Scientist: The target is bacterial adenylosuccinate synthetase: MLGIAKAYTTRVGSGPFPTELDDETGQQLGERGHEFGTVTGRKRRCGWFDAVLVRQSCAVSGVTGIALTKLDVLDGFETIRICTGYRLRGKILDYFPSHAADQAAVEPIYEEMDGWSESTAGARSYADLPAQAIKYIQRVQELIETPIALVSTSPEREDTILIRDPFSD

The starting minibinder is: SLEQMVRATERMVRDEAPHMESDARTALNIGLFLLEHAQANARRGGRRGERRARRFTSMAADALGQMVIWVLQDLAEQ

Structure prediction before any mutation:
């Protein structure tokens, strides 16, 4: 089963969003990713990739491969963060809790990575991607415990890169 | 049929994608990308080609299913 996940996190509506950014970085993610409703123009909530939540979602849903999308939105950040765990009242969790009060109280634990200054737009193969972008993809794949089969760097079909032939012997 | 799925998806990319919410549009284009791989493998033929064509078609169906979900979520936001 193929799942689709952005290279960052967004949420529509109110509710717990551990990696939410309400600063300039969150604004840049939203603008670059066009994270608005098509009629209302309301800005969506944006933040760093949450590997805890995505790993859990893949396991529950039976996802066996991921299409990682909007990688180009991350172009040019000096530092990129990935949420690898949560802190809840002094304890470290490796899962997204089920109770609403706990979900509202968790704090993200981040792993930092150097970004890349190159554009990923126009990349036609995995080898065309910046070295740091490849490291980001590999780290996300490791953290979510699910293969990344393909990457998209824009909504255009030509910007889709097959990383892993799912039928290689 | 795979040819019918390709034609329908190509029409949707031409006619609907320009107005589509960006997540849904991305999923639609991933779906078409995977159908093109399915088509190439079906034309190659043989047992391996047919098996790969079915797997690419299955992944395309998953992407197109996600596209529909995101179209509906975008409508619900309005």
């Amino acid at each position: 089963m193929l799942g689709i996940a952005k290279a960052y996190t967004t949420r529509v509506g109110s509710g717990p969003f551990p990696t939410e950014l309400d600063d300039e970085t969150g604004q840049q993610l939203g603008e670059r990713g066009h994270e608005f409703g098509t009629v209302t123009g309301r800005k969506r909530r944006c933040g760093w990739f949450d590997a805890v939540l995505v790993r859990q979602s893949c396991a529950v849903s039976g996802v066996t491969g991921i299409a990682l999308t909007k990688l180009d939105v991350l172009d040019g950040f000096e530092t990129i963060r990935i949420c690898t765990g949560y802190r809840l009242r002094g304890k470290i969790l490796d899962y997204f809790p089920s109770h609403a009060a706990d979900q509202a109280a968790v704090e993200p634990i981040y792993e930092e990575m150097d970004g890349w200054s190159e554009s990923t737009a126009g990349a036609r193969s995995y080898a065309d991607l910046p070295a740091q972008a490849i490291k980001y993809i590999q780290r996300v794949q490791e953290l979510i415990e699910t293969p990344i089969a393909l990457v998209s760097t824009s909504p255009e079909r030509e910007d889709t890169i097959l990383i892993r032939d799912p039928f290689s012997d | 049929s795979l040819e019918q799925m390709v034609r329908a998806t190509e029409r949707m990319v031409r006619d609907e994608a320009p107005h589509m919410e960006s997540d849904a549009r991305t999923a639609l284009n991933i779906g078409l990308f995977l159908l093109e791989h399915a088509q190439a493998n079906a034309r190659r033929g043989g047992r391996r080609g047919e098996r790969r064509a079915r797997r690419f078609t299955s992944m395309a169906a998953d992407a197109l299913g996600q596209m529909v979900i995101w179209v509906l979520q975008d409508l619900a936001e309005q």

Colleague: All structures and binding outcomes here are computed predictions, not measurements.

Scientist: Would A27Y, F33Q and D62M hurt binding? Binder Ala27 grazes target Ile4, Phe33 rests on target Thr160 and Leu162, and Asp62 meets target Met1 and hydrogen-bonds to Leu2's backbone.

Colleague: Yes, they're predicted to hurt badly. No reliable bound arrangement emerges. Crowding by tyrosine, or losing the ring or hydrogen bond, could be responsible.

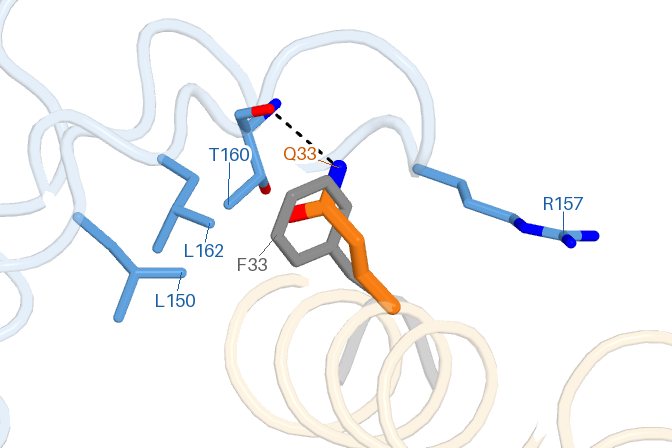
F33Q near target Thr160 and Leu162, with the old side chain gray, the new orange and target residues blue. Here and below, any dashes link polar atoms that lie close in one sampled model; the text counts only contacts that most of the models share.

Scientist: Do E21K, F33M and M59I improve on the start? Binder Glu21 touches target Thr38 and salt-bridges Arg44, Phe33 is as before, and Met59 contacts target Leu2 and Pro166.

Colleague: No, a large predicted regression. Binder Ile59 keeps both contacts, but Met33 loses target Leu162. Binder Lys21 hydrogen-bonds to target Phe36's backbone yet faces the positive Arg44, so repulsion probably contributes.

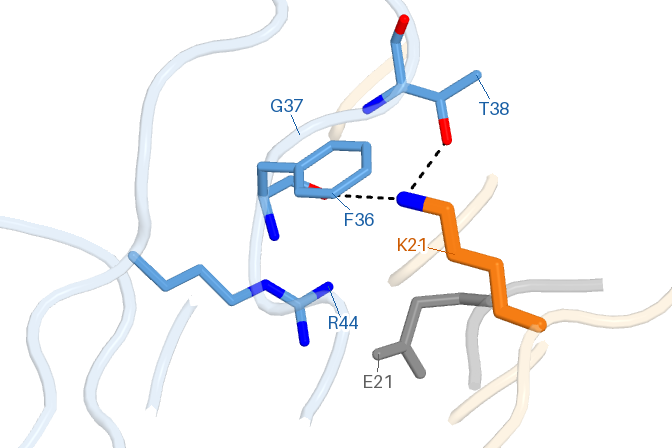
E21K beside target Phe36, Thr38 and Arg44.

Scientist: Are E21D, F33Y and A63E expected to enhance or reduce affinity? They alter the binder's bridge to target Arg44, its ring on Leu162, and an alanine brushing Ile4.

Colleague: Expected to reduce it sharply, with no dependable binding mode. The first two are conservative, but burying a hydroxyl or charge against hydrophobic residues may be costly.

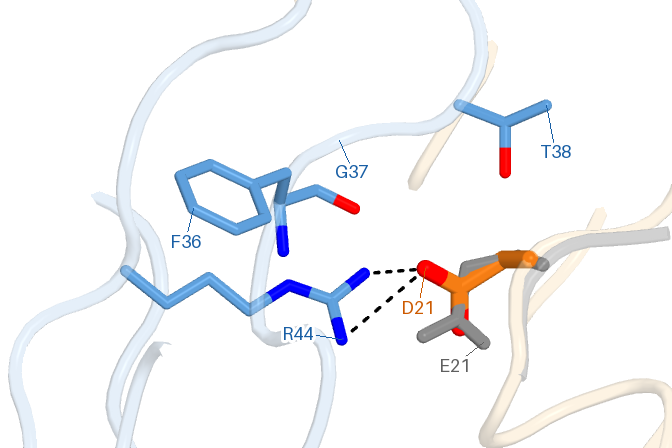
E21D beside target Thr38 and Arg44.

Scientist: Up, down or flat for R25K, H37Y and F56Y? Binder Arg25 and His37 skim target Pro155 and Leu162 respectively, while Phe56 lies against target Phe167.

Colleague: Flat, by prediction, so the start stays. Binder Lys25 packs against target Pro155 and salt-bridges Glu156, and binder Tyr37 engages target Leu162. Binder Tyr56 leaves target Phe167, perhaps cancelling those gains.

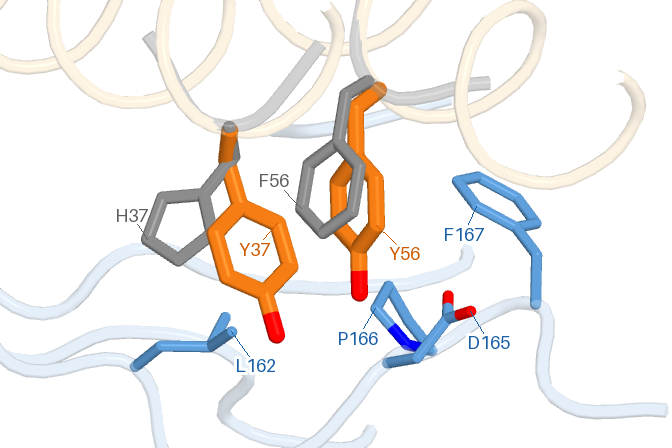
F56Y and H37Y near target Leu162 and Phe167.

Scientist: Would R55G, D74N and E77Q hurt? Binder Arg55 leans on target Phe167. Binder Asp74 and Glu77 both salt-bridge target Arg44, and respectively hydrogen-bond to Thr38 and touch Val12.

Colleague: Yes, they're predicted to hurt. All three new residues make only faint contact. Neutral amides cannot form salt bridges, and glycine gives up packing and may loosen the helix.

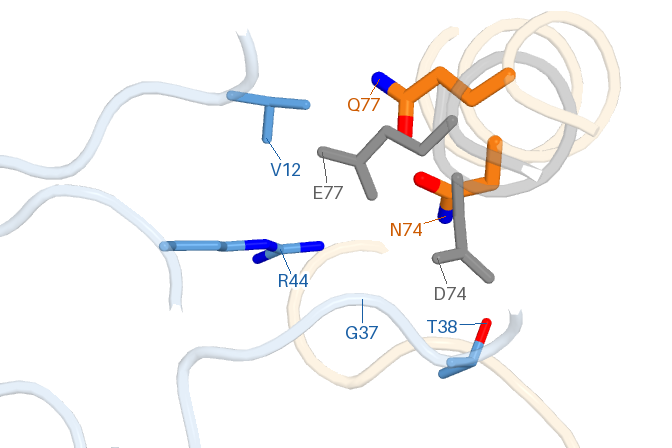
D74N and E77Q near target Val12, Thr38 and Arg44.

Scientist: Are F33W, M59K and D74N an improvement? The old residues contact target Thr160 and Leu162, Leu2 and Pro166, and Thr38 and Arg44, respectively.

Colleague: No, a steep computed regression. Binder Trp33 adds target Leu150 and Arg157, but binder Ile30 loses Leu150. Binder Lys59 brings charge beside target Leu2 and Phe167, and binder Asn74 keeps a Thr38 hydrogen bond without the salt bridge. Any of these could outweigh the bigger ring's contacts.

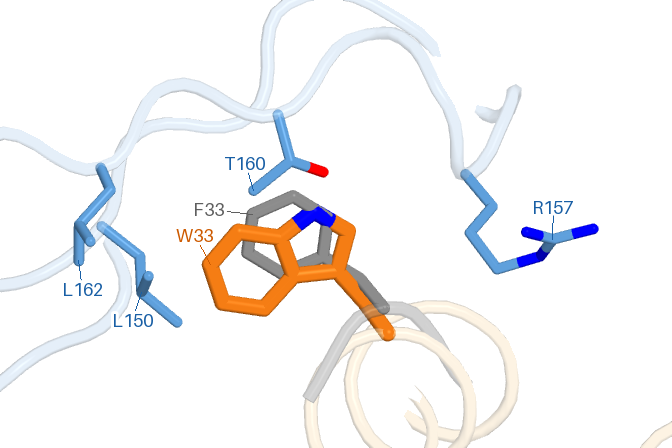
F33W among target Leu150, Arg157, Thr160 and Leu162.

Scientist: Should S22Q, N29I and L32D enhance or reduce affinity? Binder Ser22 hydrogen-bonds to target Lys70, Asn29 to target Pro155's backbone, and both Asn29 and Leu32 touch target Arg157.

Colleague: A large reduction is expected, and no trustworthy complex appears. Isoleucine's side chain cannot hydrogen-bond, and glutamine may be too long for serine's spot.

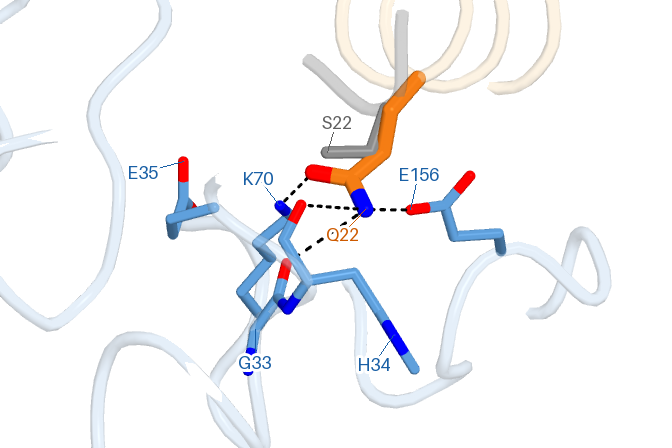
S22Q near target His34, Glu35 and Lys70.

Scientist: Up, down or flat for E21I, N29V and R52M? Binder Glu21 bridges to target Arg44, Asn29 bonds to target Pro155, and Arg52 pairs with target Asp165 while touching Phe167.

Colleague: Predicted down. Binder Ile21 still touches target Thr38, and binder Val29 still touches target Pro155 and Arg157. But both salt bridges and the hydrogen bond vanish, suggesting that packing alone is insufficient here.

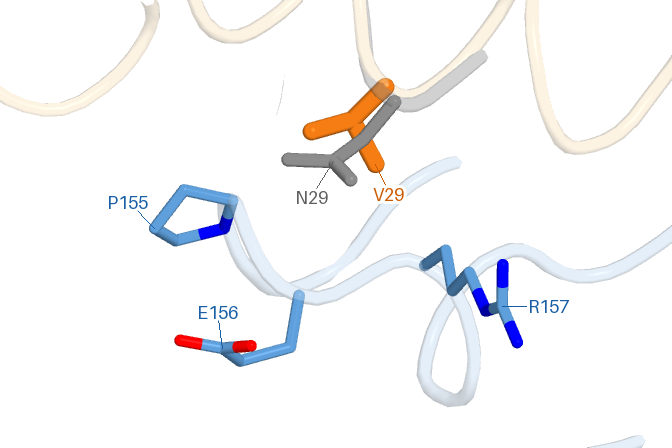
N29V beside target Pro155 and Arg157.

Scientist: Would N29R, Q39R and W70Y hurt? Binder Asn29 sits against target Pro155 and Arg157, Gln39 has no stable partner, and Trp70 covers target Ile4.

Colleague: No, they should help, and this becomes the best design so far. Binder Arg29 reaches target Asp159, Arg39 stays free, and Tyr70 only grazes target Ile4. Arginine may suit that acidic neighbor, though binder Leu32 and Glu36 lose target Arg157, and no replacement is isolated.

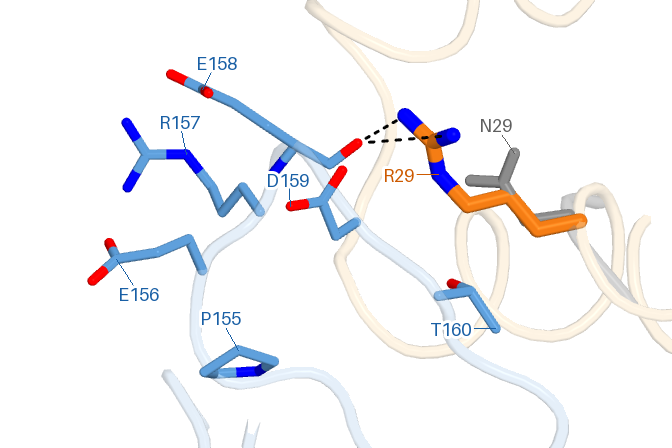
N29R near target Pro155, Arg157 and Asp159.

Scientist: Do T9V, E36Y and A40E improve on that design? None of those binder positions now contacts the target steadily.

Colleague: No, modelled binding is neither better nor worse, so they are dropped. The new residues also stay clear, which probably explains it.

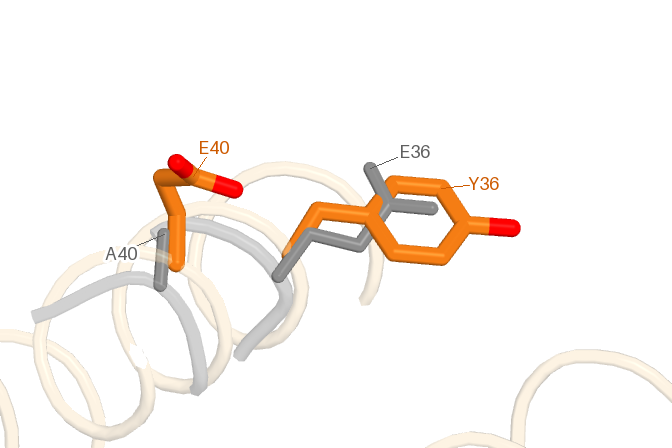
E36Y and A40E, with no target residue close enough to draw.

Scientist: Are D15E, H19Y and H37Q expected to enhance or reduce affinity? These binder residues also lack lasting contacts.

Colleague: Expected to do neither, and they aren't kept. They gain no partners. Elsewhere, binder Arg51 picks up target Phe167 as binder Phe56 releases it, among other shifts that apparently balance.

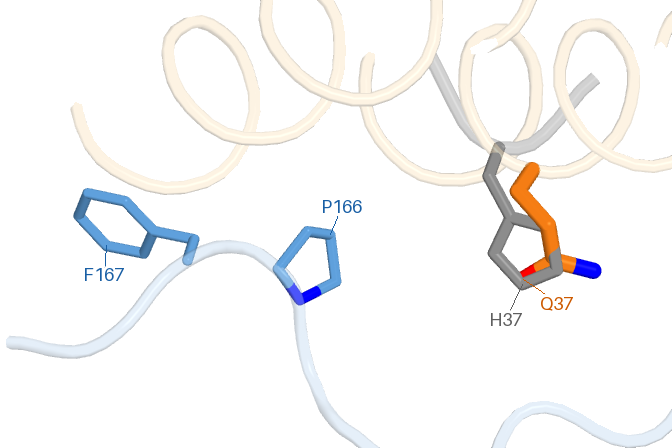
H37Q near target Pro166 and Phe167.

Scientist: Up, down or flat for M5Q, T26I and H37Q? Binder Thr26 touches target Thr69, while Met5 and His37 have no regular contact.

Colleague: Predicted up, making this the best design so far. Binder Ile26 keeps target Thr69 and adds Lys70 and Pro155, while neither glutamine engages. The larger hydrophobic side chain plausibly fills that space better, though it isn't tested alone.

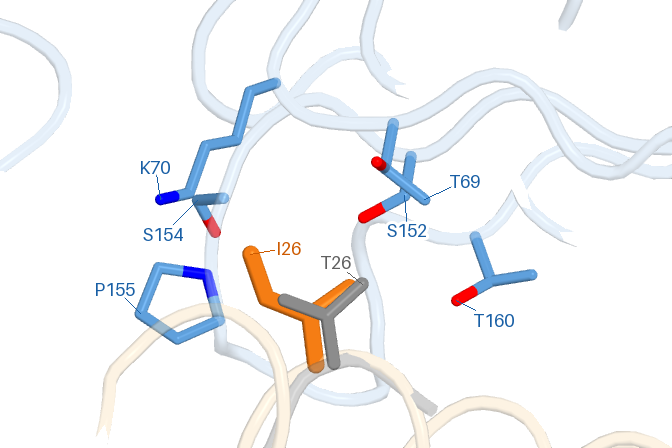
T26I among target Thr69, Lys70 and Pro155.

Scientist: Would H19Y, R29N and Y70W hurt this new design? Binder His19 is free, Arg29 now packs against target Pro155 and bonds to its backbone, and Tyr70 brushes target Ile4.

Colleague: Yes, they're predicted to hurt greatly. Binder Asn29 keeps the bond, Trp70 regains packing against target Ile4, and Tyr19 grazes target Thr38, so contacts don't explain it. H19Y appeared earlier in a neutral mutant, suggesting that binder Arg29, Tyr70 or both matter.

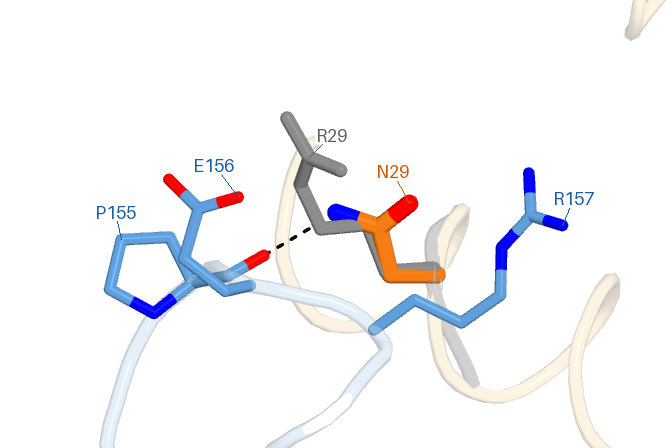
R29N beside target Pro155 and Arg157.

Scientist: Are I30L, R55P and L75I an improvement? Binder Ile30 lightly touches target Ala67, Thr69, Ser152 and Thr160, Arg55 rests on target Phe167, and Leu75 has no steady partner.

Colleague: No, a predicted regression. Binder Leu30 meets target Thr160, Pro55 meets target Pro166 and Phe167, and Ile75 stays free. Proline may distort the helix, since nearby binder Arg52 loses target Asp165 and binder Phe56 loses Phe167.

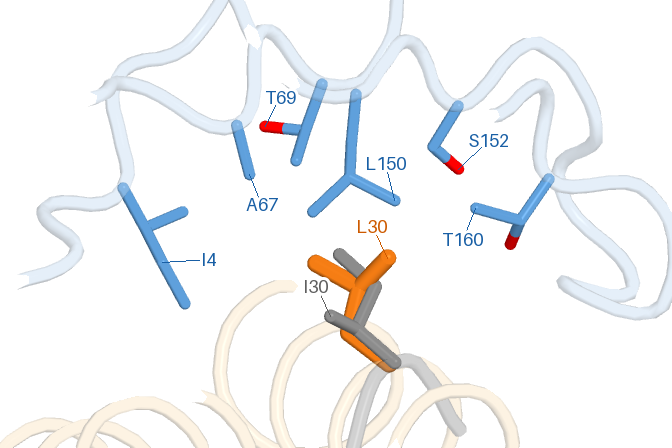
I30L among target Thr69, Leu150 and Thr160.

Scientist: Should M20N, I30Y and R55W enhance or reduce affinity? Binder Met20 skims target Thr38, Ile30 faces target Thr69 and its neighbors, and Arg55 contacts target Phe167.

Colleague: They're expected to reduce it greatly, leaving no credible docked structure. Perhaps the two bulky rings don't fit.

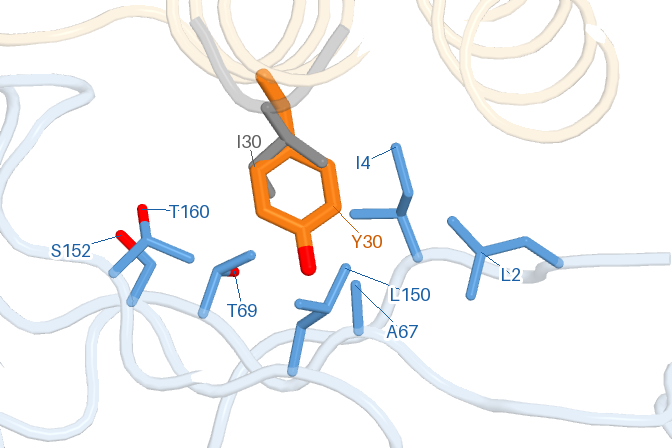
I30Y near target Ala67, Thr69 and Leu150.

Scientist: Up, down or flat for A27L, I30K and D62L? Binder Ala27 grazes target Ile4, Ile30 makes those same light contacts, and Asp62 bonds to target Leu2's backbone.

Colleague: Far down in the predictions, without a convincing complex. Crowding at binder position 27, buried charge at 30 or the missing hydrogen bond could each contribute.

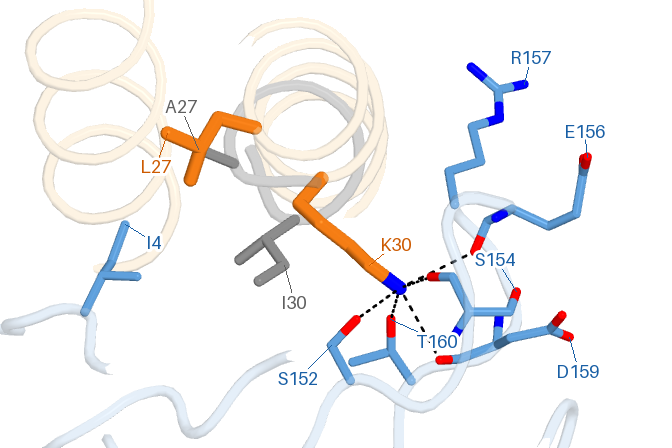
I30K and A27L near target Ile4, Ser152 and Thr160.

Scientist: Would E21D, L75F and E77A hurt? Binder Glu21 and Glu77 salt-bridge target Arg44 and touch Thr38 and Val12 respectively, while Leu75 remains free.

Colleague: Yes, they're predicted to hurt severely. Binder Asp21 keeps its bridge but loses target Thr38, Ala77 retains only target Val12, and Phe75 finds no partner. Binder Asp23 gains a bridge to target Arg44, but apparently cannot make up for the two glutamates.

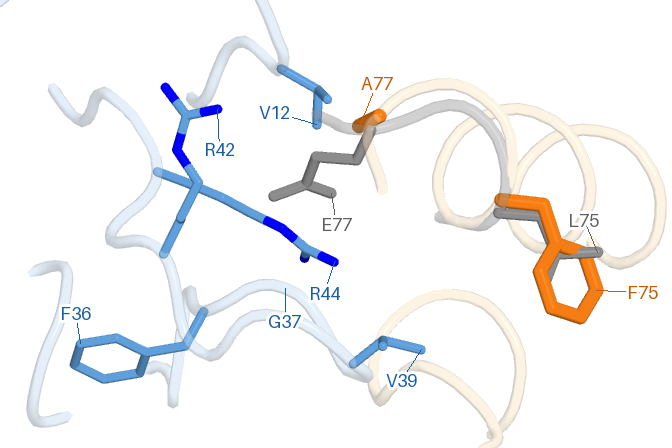
E77A and L75F near target Val12 and Arg44.

Scientist: Which design is best overall?

Colleague: The one carrying M5Q, T26I, N29R, H37Q, Q39R and W70Y, predicted to bind far better than the start: SLEQQVRATERMVRDEAPHMESDARIALRIGLFLLEQARANARRGGRRGERRARRFTSMAADALGQMVIYVLQDLAEQ

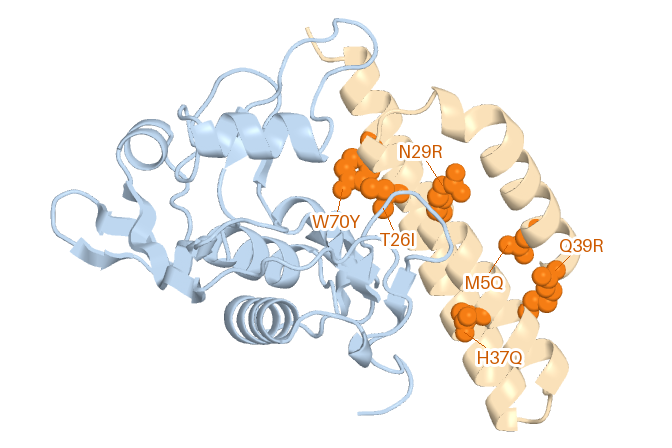
The final complex, with the target pale blue, the binder pale orange and changed side chains as orange spheres.

Scientist: What does this target want from a binder?

Colleague: The predictions favor acidic binder residues Glu21, Asp74 and Glu77 around target Arg44, with binder Asp23 pairing with target Lys6 and Lys70, and binder Arg52 with target Asp165. They favor hydrogen bonds from binder Ser22, Arg29 and Asp62 to target Lys70, Pro155 and Leu2, respectively, and Tyr70 kept alongside Arg29.

For packing, they favor binder Ile26 against target Thr69, Lys70 and Pro155, binder Phe33 against target Leu150 and Thr160, and binder Met59, Phe56 and Arg55 across target Leu2, Pro166 and Phe167.

They disfavor removing those acids, replacing binder Phe33, putting bulk or charge at binder positions 27 and 30, and placing glycine or proline at 55. Since replacements always come in groups, each single-position preference remains an inference.